# Reading an Antibody Interface on a Helix-Turn-Helix Regulator

The binder covers a compact patch of the target in which loop and helix meet. At its middle lies the loop K44 to S48, rich in positive charge, running into the helix that begins at F49, E50 and R51. To one side sits the turn G30 to S32 with the helix carrying R34, T35 and D38; to the other, the chain ends contribute E3 and V68. The target is a helix-turn-helix transcriptional regulator from Clostridium, a family of DNA-binding proteins.

Target sequence: MKERVNLADNLRMYRAKNRLSQRELASISGISHRTIVDAEKSIKHRLSFERVLKLAEALDITLETLIVEKF

The binder is an antibody Fv, numbered sequentially along each chain.

Starting template, VH and VL: VH: EVQLVESGGGLVQPGGSLRLSCVASGLTVSDYEMSWVRQAPGKGLEWVSAIPSDGGSTYYSDSVKGRFTISRDSSMNTLYLQMDSLRVEDTAVYFCARQETVLVGGVEVPLIAIGYWGQGTLVTVSS VL: QSVVTQPPSVSAAPGQKVTISCSGGSFGDDDYVVSWYQQLPGTAPKLLIYDDSLRPSGIPDRFSGSKSGTSATLDITGLQTGDEADYYCGTGSGSSYETVFGGGTKLTVL

The predicted pose of the binder on its target:
């Protein structure tokens, strides 16, 4: 079992499971719409844990579940 | 244990060149965002340059852009700073640095912070 | 490009609390975070706080950080003479590779 960081794919997947648009997730999490769009495009190599934690809380999952992909 | 060891500093005249080296141990330099940060004597910290882990782009402060080049050599596990057209204002201790990371579920996650610093190497630009 | 500003010095007695301030126009942008560094005399900087308020492993909880609006603070409680050092805030974003440092604050423990 291998693991890697894959915030972009996990964010898209768990947002879809919660039936949220990017703007709805922004509203619930308090994270800007632009930051969510950029995070889902994998255009950032670094992301603050506070922002990722707010996203995970809004999606009702753990920080690890949102960040880590098993493959 | 992570260690970063800089070398290549010294006395040079304005207009001259130096190449700084930073040999890493306990980490593979190509796996991390690496940077150079300098500190003029008695002054504060100034970010100089960074190279992301993917190695495709390099970034420079406006004060050194066009004169300095950051690079790395994976086979030697070494980060470099080529400094050309040196000015008196470039006089400083130059630190090699690595981004901070944290383990989440066994995976190393990059952070927005500089977690590891070498001891520095002094560059003096003087007539 | 934003300017990051710190007071040049602060002082307090052993055992007391000190607060070191840091301000920057970008701090209100959620893409930017603040980190704090300690530089003991003659040494390389050491990371104390990342991500506004989080501590790397090995940093005691008497060091704490916070950010609100365009202002950030580093609090140091239970001051020890060994805390006498220069302290720098730095800011960066997920979309850039630059760190912009404050001018530094010299802490004197009297």
């Amino acid at each position: 079992m291998k693991e890697r960081v894959n915030l972009a794919d996990n964010l898209r997947m768990y947002r879809a499971k919660n039936r949220l648009s990017q703007r709805e997730l922004a509203s619930i999490s308090g994270i800007s719409h632009r930051t969510i769009v950029d995070a889902e495009k994998s255009i950032k190599h670094r992301l603050s844990f506070e922002r990722v934690l707010k996203l995970a809380e809004a999606l009702d999952i753990t920080l690890e579940t949102l960040i880590v992909e098993k493959f | 244990e992570v260690q970063l060891v800089e070398s290549g500093g010294g006395l040079v005249q304005p207009g001259g060149s130096l190449r700084l080296s930073c040999v890493a141990s306990g980490l593979t330099v190509s796996d991390y965002e690496m940077s150079w940060v300098r500190q003029a004597p008695g002054k504060g910290l100034e970010w100089v340059s960074a190279i992301p882990s993917d190695g495709g782009s390099t970034y420079y402060s406006d004060s050194v852009k066009g004169r300095f080049t950051i690079s790395r050599d994976s086979s030697m596990n070494t980060l470099y700073l080529q400094m050309d057209s040196l000015r008196v204002e470039d006089t400083a201790v130059y630190f090699c640095a690595r981004q901070e990371t944290v383990l989440v579920g066994g995976v190393e996650v990059p952070l927005i912070a500089i977690g590891y610093w070498g001891q520095g190497t002094l560059v003096t630009v003087s007539s | 490009q934003s300017v990051v500003t710190q007071p040049p010095s602060v002082s307090a007695a052993p055992g007391q609390k000190v607060t070191i301030s840091c301000s920057g126009g970008s701090f209100g942008d959620d893409d930017y975070v603040v980190s704090w560094y300690q530089q003991l005399p003659g040494t390389a900087p050491k990371l104390l706080i990342y991500d506004d308020s989080l501590r790397p492993s090995g940093i005691p909880d008497r060091f704490s950080g916070s950010k609100s609006g365009t202002s950030a603070t580093l609090d140091i409680t239970g001051l020890q003479t060994g805390d006498e050092a220069d302290y720098y805030c730095g800011t960066g974003s997920g979309s850039s590779y630059e760190t912009v440092f404050g001018g530094g604050t010299k802490l004197t423990v009297l």

In the starting model, VH E33 forms a salt bridge with target R46, while the hydrophobic side chains of CDR-H3 lie against F49, L47 and V68. VL supplies acids: D30 reaches S32, T35 and R51, D31 pairs with K44, and D51 bonds to the backbone of F49 and E50. VL Y97 meets H45.

No value here comes from a laboratory: each structure and each binding outcome is a model's output, and whether any of these designs truly binds is unknown.

## Loops around H45 and R46

The first variant is VL G94Y, in CDR-L3. G94 makes only light contact with target K44, H45 and R46. In the presence of G94Y, predicted binding to the target appears greatly diminished, and the template stays as it is. The model offers no placement of Y94 that can be trusted, so its contacts are unknown. A large aromatic ring in place of a bare glycine may simply not fit.

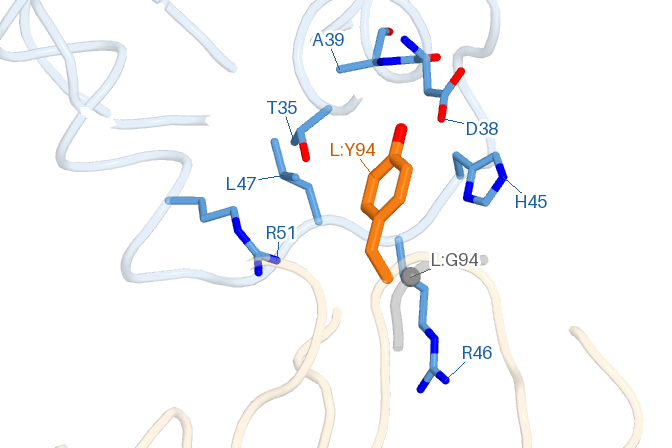
VL G94Y near target H45, R46 and R51, with the old side chain in gray, the new one in orange and the target's residues in blue. Dashes in these pictures mark polar contacts in a single prediction; the text goes by what most predictions agree on, which may be fewer bonds.

The next variant joins two VL replacements, D51G/Y97L. D51, in CDR-L2, touches target S48 and F49, and its side chain hydrogen-bonds to the backbone of F49 and E50; Y97, in CDR-L3, packs against H45 and hydrogen-bonds to it. On the matter of D51G/Y97L, predicted binding suffers badly, and the template is kept. Neither new residue is placed reliably. Neither glycine nor leucine has a polar side chain to replace the lost hydrogen bonds, a likely handicap, but the pair cannot say which loss matters more.

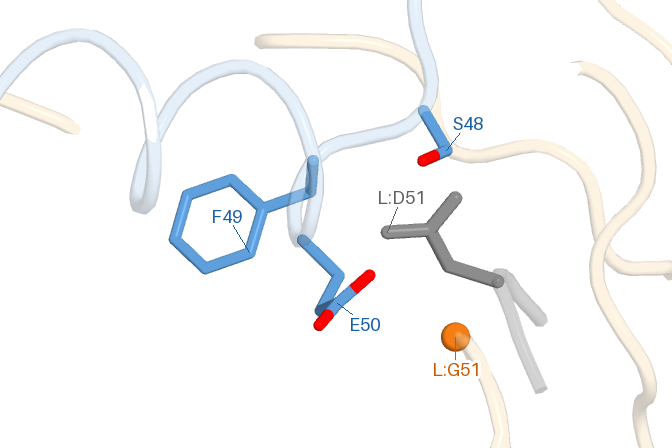
VL D51G near target S48, F49 and E50.

VH P110E falls in CDR-H3, where P110 lightly touches target H45, R46 and L47. For the P110E variant, predicted affinity relative to the template stays level, so the replacement is not carried forward. E110 now packs on R46. An acid beside an arginine is a sensible match, yet it seems to add little to what proline already provides.

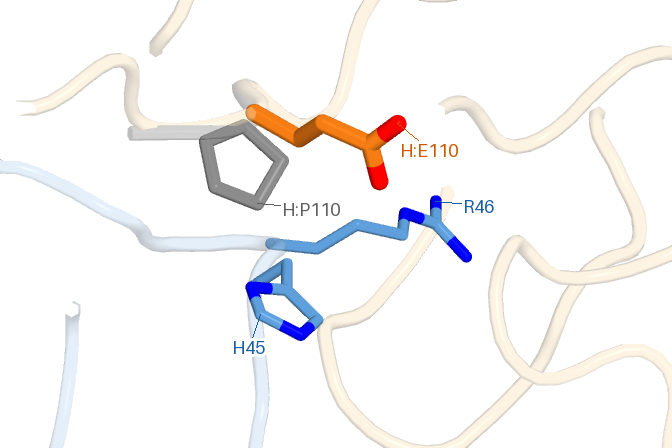
VH P110E near target H45 and R46.

VL G94S/T99W makes two replacements in CDR-L3. G94 has its faint contact with K44, H45 and R46, while T99 has no steady contact with the target. If G94S/T99W were made, binding would probably be improved, according to the model, and this variant becomes the template. S94 grazes K44 and R46, and W99 grazes R46. The clearer gains lie on VH: D54 packs on H45 and hydrogen-bonds to it, and the Q99 side chain hydrogen-bonds to the H45 backbone. The benefit may therefore be largely indirect, and it belongs to the pair, since neither replacement is seen alone.

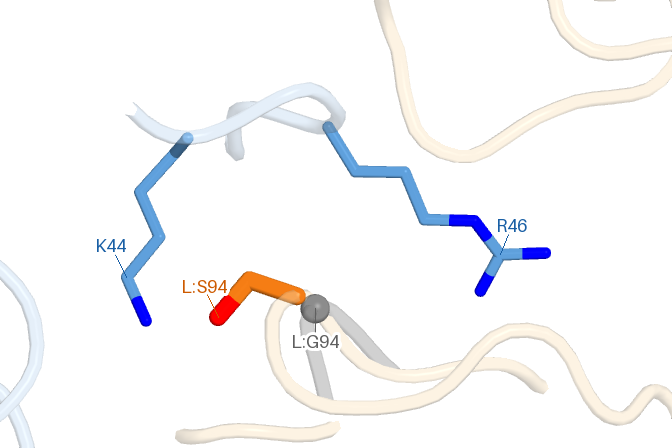
VL G94S near target K44 and R46.

## CDR-H3 from the chain end to F49

VH G106D sits where CDR-H3 nears the target's N-terminus; G106 itself has no steady contact. G106D on the binder: predicted binding flat vs. the template, which remains unchanged. D106 comes close to target E3, and two negative charges should repel. The level result suggests that this repulsion costs little at the edge of the interface.

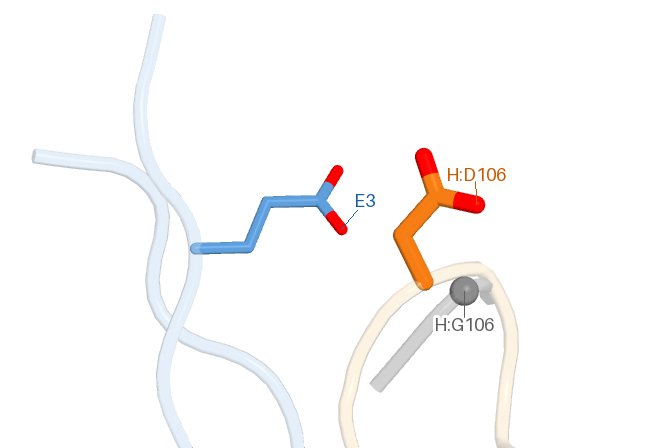
VH G106D near target E3.

Here VH L111F is examined. L111 lightly touches target R46, L47 and F49. Predicted binding is plainly diminished by the replacement, and the template stands. F111 packs more fully on L47 and F49, and neighbouring I112 gains a backbone-to-backbone hydrogen bond with L47. In exchange, VH D54 loses its contacts with H45, and V102 no longer packs on F49. The bulkier ring probably earns its own contact at its neighbours' expense.

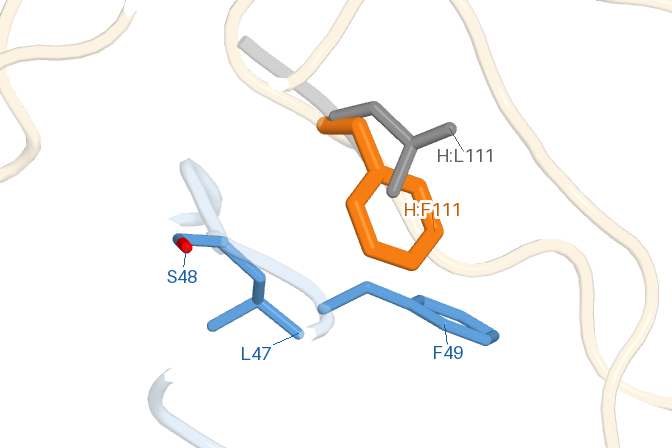
VH L111F near target L47, S48 and F49.

## CDR-L3 on R46, CDR-L1 on the T35 helix

VL S93F changes a residue whose backbone hydrogen-bonds to target R46. In the presence of S93F, binding to the target is predicted to appear greatly diminished; the template is retained. The backbone bond survives, and VL D31 now packs on R51, but VH D54 and Q99 both lose their contacts with H45. Since the bond to R46 is intact, the large phenylalanine side chain itself is the likelier problem.

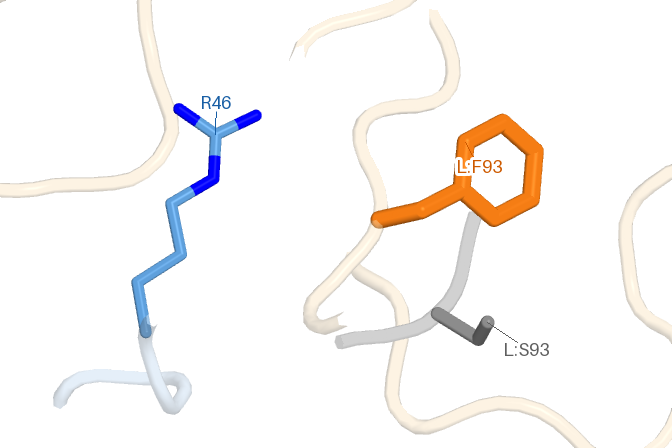
VL S93F near target R46.

VL D31M lies in CDR-L1. The D31 salt bridge with K44 seen in the starting model is absent from the current template, where D31 only brushes target T35. On the matter of D31M, predicted binding improves, and the variant becomes the new template. M31 packs on R34, T35 and D38, while the backbone of VL E98 gains a hydrogen bond to R46. A long, uncharged side chain probably covers this stretch of helix better than a short acid does.

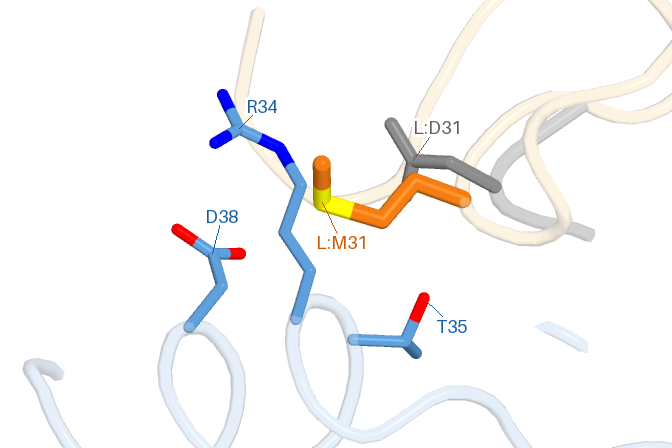
VL D31M near target R34, T35 and D38.

VL Y97E returns to CDR-L3. In the template, Y97 packs on target H45 and R46, and its backbone hydrogen-bonds to R46. For the Y97E variant, predicted affinity relative to the template stays level, and Y97 remains. E97 keeps the backbone bond and hydrogen-bonds to H45, while VH P52 and P110 pick up packing on H45 and R46. The polar contact with H45 may make up for the lost aromatic surface.

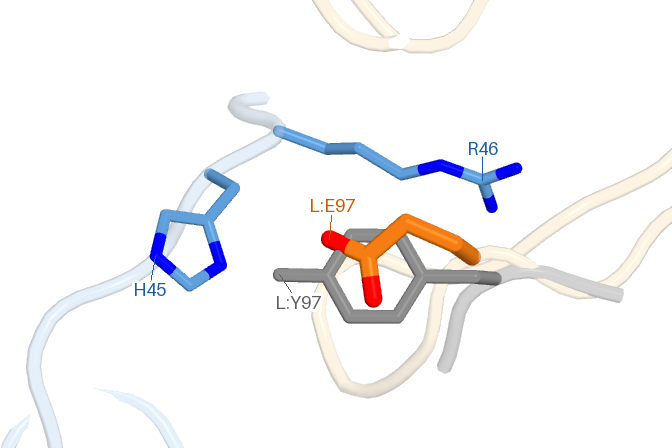
VL Y97E near target H45 and R46.

VL G92I replaces another CDR-L3 glycine, one that barely reaches target R46. If G92I were made, binding would probably be severely compromised, the model suggests, so the template is unchanged. I92 touches R46 no more firmly than glycine does, and the whole binder shifts. VH D54 loses its packing on H45, Q99 its bond to the H45 backbone, and V104 its packing on L63. The added bulk probably forces the loop to move.

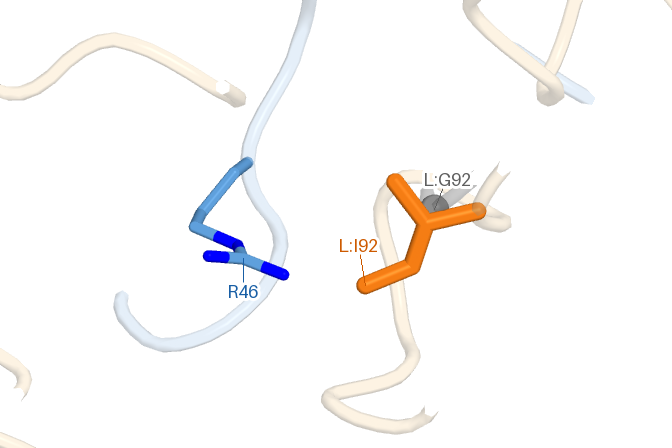
VL G92I near target R46.

## The acidic edge beside R51

The next variant pairs VH D54H with VL D52R. D54, in CDR-H2, packs on target H45; D52, in CDR-L2, forms a salt bridge with R51. D54H/D52R on the binder: predicted binding clearly down vs. the template, which is kept. H54 finds no steady contact. R52 pairs with E50 instead, but approaches the like charge of target K54, and VL Y97 loses its packing on R46. Reversing the charge at position 52 gives up an attraction to R51, a plausible cost, though the two replacements are not separated.

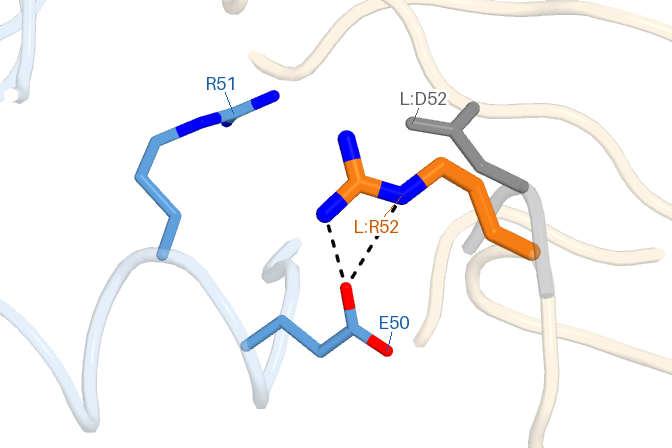
VL D52R near target E50 and R51.

Here VL D30S is examined. D30, in CDR-L1, is heavily engaged: its side chain hydrogen-bonds to target S32, including the S32 backbone, and to T35; it packs on S32 and R51; and its own backbone bonds to R51. Predicted binding is greatly diminished by the replacement, and D30 stays in the template. S30 keeps the side-chain bonds to S32 and T35 and the backbone bond to R51, but loses the rest, and M31 no longer packs on D38. VH V107 gains packing on R4. Serine is shorter and lacks the negative charge that suits R51, which may explain the drop.

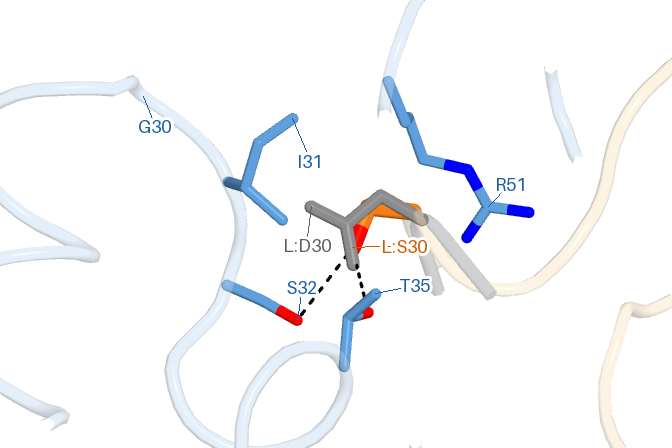
VL D30S near target S32, T35 and R51.

VL D29E lengthens an acid next door, one that only lightly touches target R34 and T35. In the presence of D29E, predicted binding to the target appears greatly diminished, and the template holds. E29 has no reliable placement, so the contacts do not explain the result. The charge is the same in both residues, which leaves the extra length as the more likely culprit.

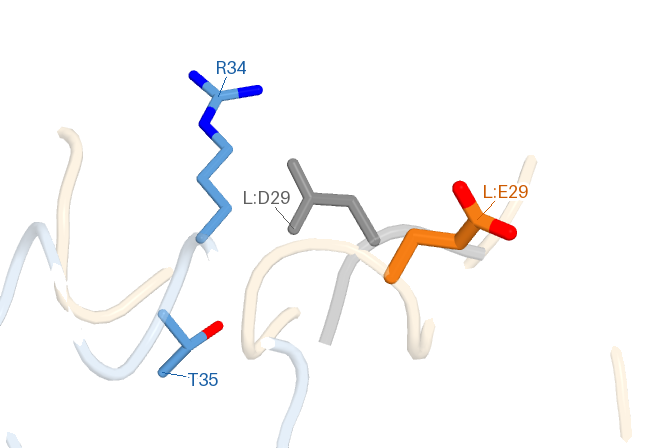
VL D29E near target R34 and T35.

VL D52E/Y97E combines a lengthened acid in CDR-L2 with a replacement already seen alone. D52 holds its salt bridge with target R51; Y97 packs on H45 and R46 and bonds to R46 through its backbone. On the matter of D52E/Y97E, predicted binding is unaffected, and neither replacement is adopted. E52 keeps the salt bridge despite lying near the like charge of E50. E97 again hydrogen-bonds to H45 and keeps its backbone bond, VH P52 and P110 again gain packing, and the backbone of VL Y32 bonds to R51. Keeping a negative charge opposite R51 is probably what leaves position 52 content.

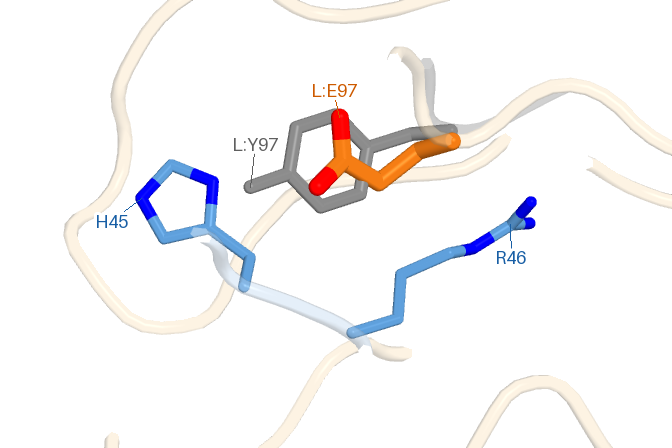
VL Y97E near target H45 and R46, from the variant that also carries D52E.

## The centre: R46, L47 and their partners

VH I112R changes a CDR-H3 residue that packs on target R46, L47 and S48. For the I112R variant, predicted affinity relative to the template falls steeply, and I112 is retained. R112 is not placed with confidence. Even so, a positive charge introduced next to R46, in place of a hydrophobic side chain, would be expected to repel.

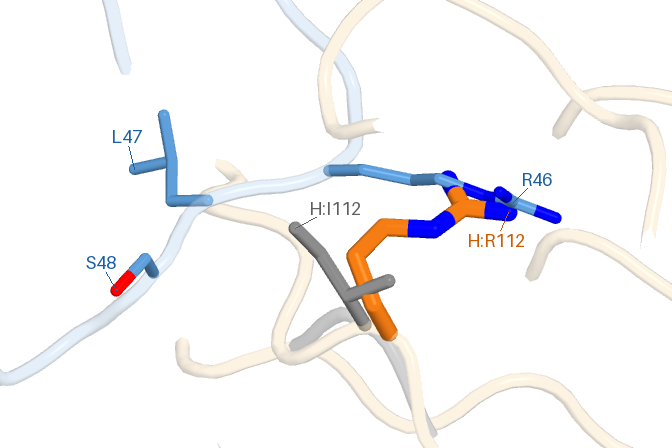
VH I112R, laid onto the template's pose, near target R46, L47 and S48.

The next variant joins VH E33T and VL D30G. E33, in CDR-H1, forms a salt bridge with target R46; D30 has the dense contacts with S32, T35 and R51 already described. If E33T/D30G were made, binding would probably be severely compromised, by the model's estimate, and the template is unchanged. Neither new residue is confidently placed. Both replacements remove a negative charge that faces an arginine. D30S alone is already costly, so the share owed to E33T remains open.

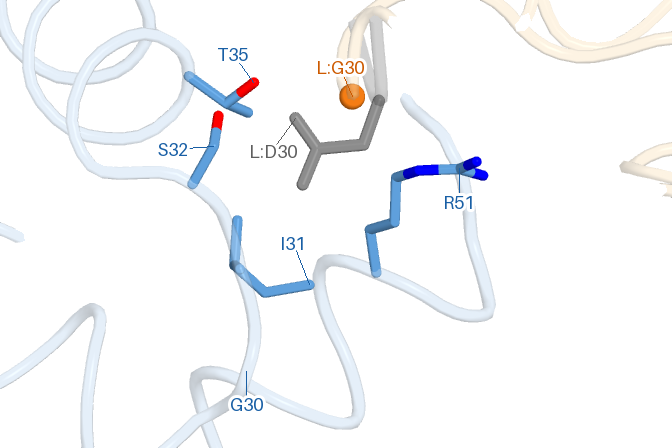
VL D30G, laid onto the template's pose, near target S32, T35 and R51.

VH G106D/P110G changes CDR-H3 at two points. G106 has no steady contact; P110 packs on target H45 and shares a backbone-to-backbone hydrogen bond with L47. G106D/P110G on the binder: predicted binding far down vs. the template, which stays in place. Neither residue is reliably placed. G106D alone is neutral in an earlier template, so suspicion leans towards P110G, perhaps because glycine lacks proline's packing surface, but the pair does not prove it.

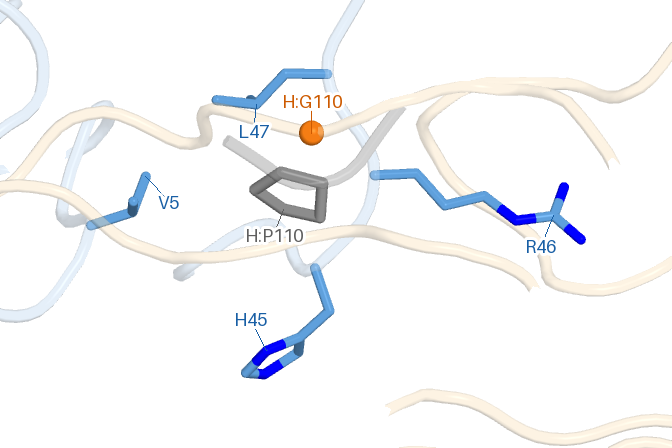
VH P110G, laid onto the template's pose, near target H45, R46 and L47.

Here VL S93L/Y97I is examined. The backbones of S93 and Y97 both hydrogen-bond to target R46, and the Y97 side chain packs on H45 and R46. Predicted binding is greatly diminished by the pair, and the template is kept. Both backbone bonds persist, and I97 still packs on R46, but contact with H45 is gone. VL Y32 gains a backbone bond to R51, and D51 packs on F49. Isoleucine offers H45 no polar group, which may contribute, as may the added bulk at position 93.

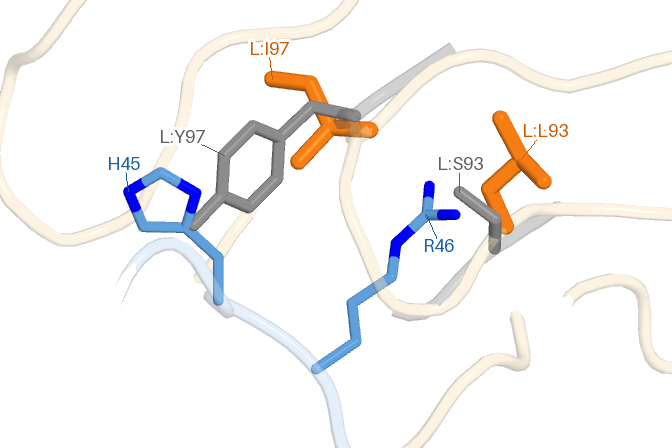
VL S93L/Y97I near target H45 and R46.

## The finished interface

The overall best is the template carrying VL G94S, T99W and D31M. It is predicted to bind far better than the starting design, with moderate confidence in the modelled interface.

Final design, VH and VL: VH: EVQLVESGGGLVQPGGSLRLSCVASGLTVSDYEMSWVRQAPGKGLEWVSAIPSDGGSTYYSDSVKGRFTISRDSSMNTLYLQMDSLRVEDTAVYFCARQETVLVGGVEVPLIAIGYWGQGTLVTVSS VL: QSVVTQPPSVSAAPGQKVTISCSGGSFGDDMYVVSWYQQLPGTAPKLLIYDDSLRPSGIPDRFSGSKSGTSATLDITGLQTGDEADYYCGTGSSSSYEWVFGGGTKLTVL

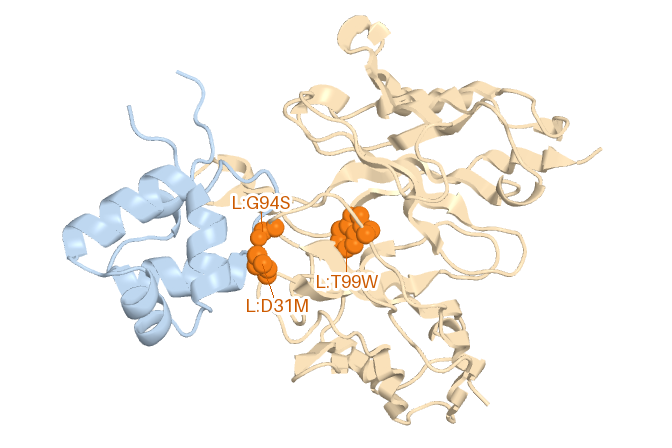
The whole final complex, with the target in pale blue, the binder in pale orange and the side chains that differ from the start as orange spheres.

## What this target wants from a binder

The predictions favor negative charge opposite the target's arginines. VL D30 is the clearest case: serine is costly there, and glycine fares badly in a pair. At VL 52, aspartate and glutamate both appear to serve R51, whereas arginine belongs to a weaker pair. VH E33 faces R46 and is best kept, though its loss is seen only alongside D30G. VL D51, with its bonds to the backbone of F49 and E50, deserves the same caution. Acid alone is not the rule, however: D29 does not tolerate the longer glutamate, and position 31, beside R34, T35 and D38, prefers methionine to aspartate.

Around H45 and R46, the predictions favor a slim CDR-L3. Isoleucine at G92, tyrosine at G94 and phenylalanine at S93 are all strongly unfavorable, and leucine at 93 appears in a failing pair. Serine at 94 is acceptable alongside W99, whose aromatic surface rests on R46 in the final model. At VL 97, tyrosine and glutamate, which can both engage H45, perform alike; leucine and isoleucine appear only in pairs that do poorly.

CDR-H3 should present hydrophobic side chains of measured size to L47 and F49. I112 should not become arginine, and L111 is better left smaller than phenylalanine. P110 accepts glutamate, but glycine there is suspect. G106, at the edge, tolerates aspartate without gaining from it.

Above all, the predictions warn against judging a replacement only by the contacts it makes itself: L111F gains contact and still loses ground, because its neighbours let go.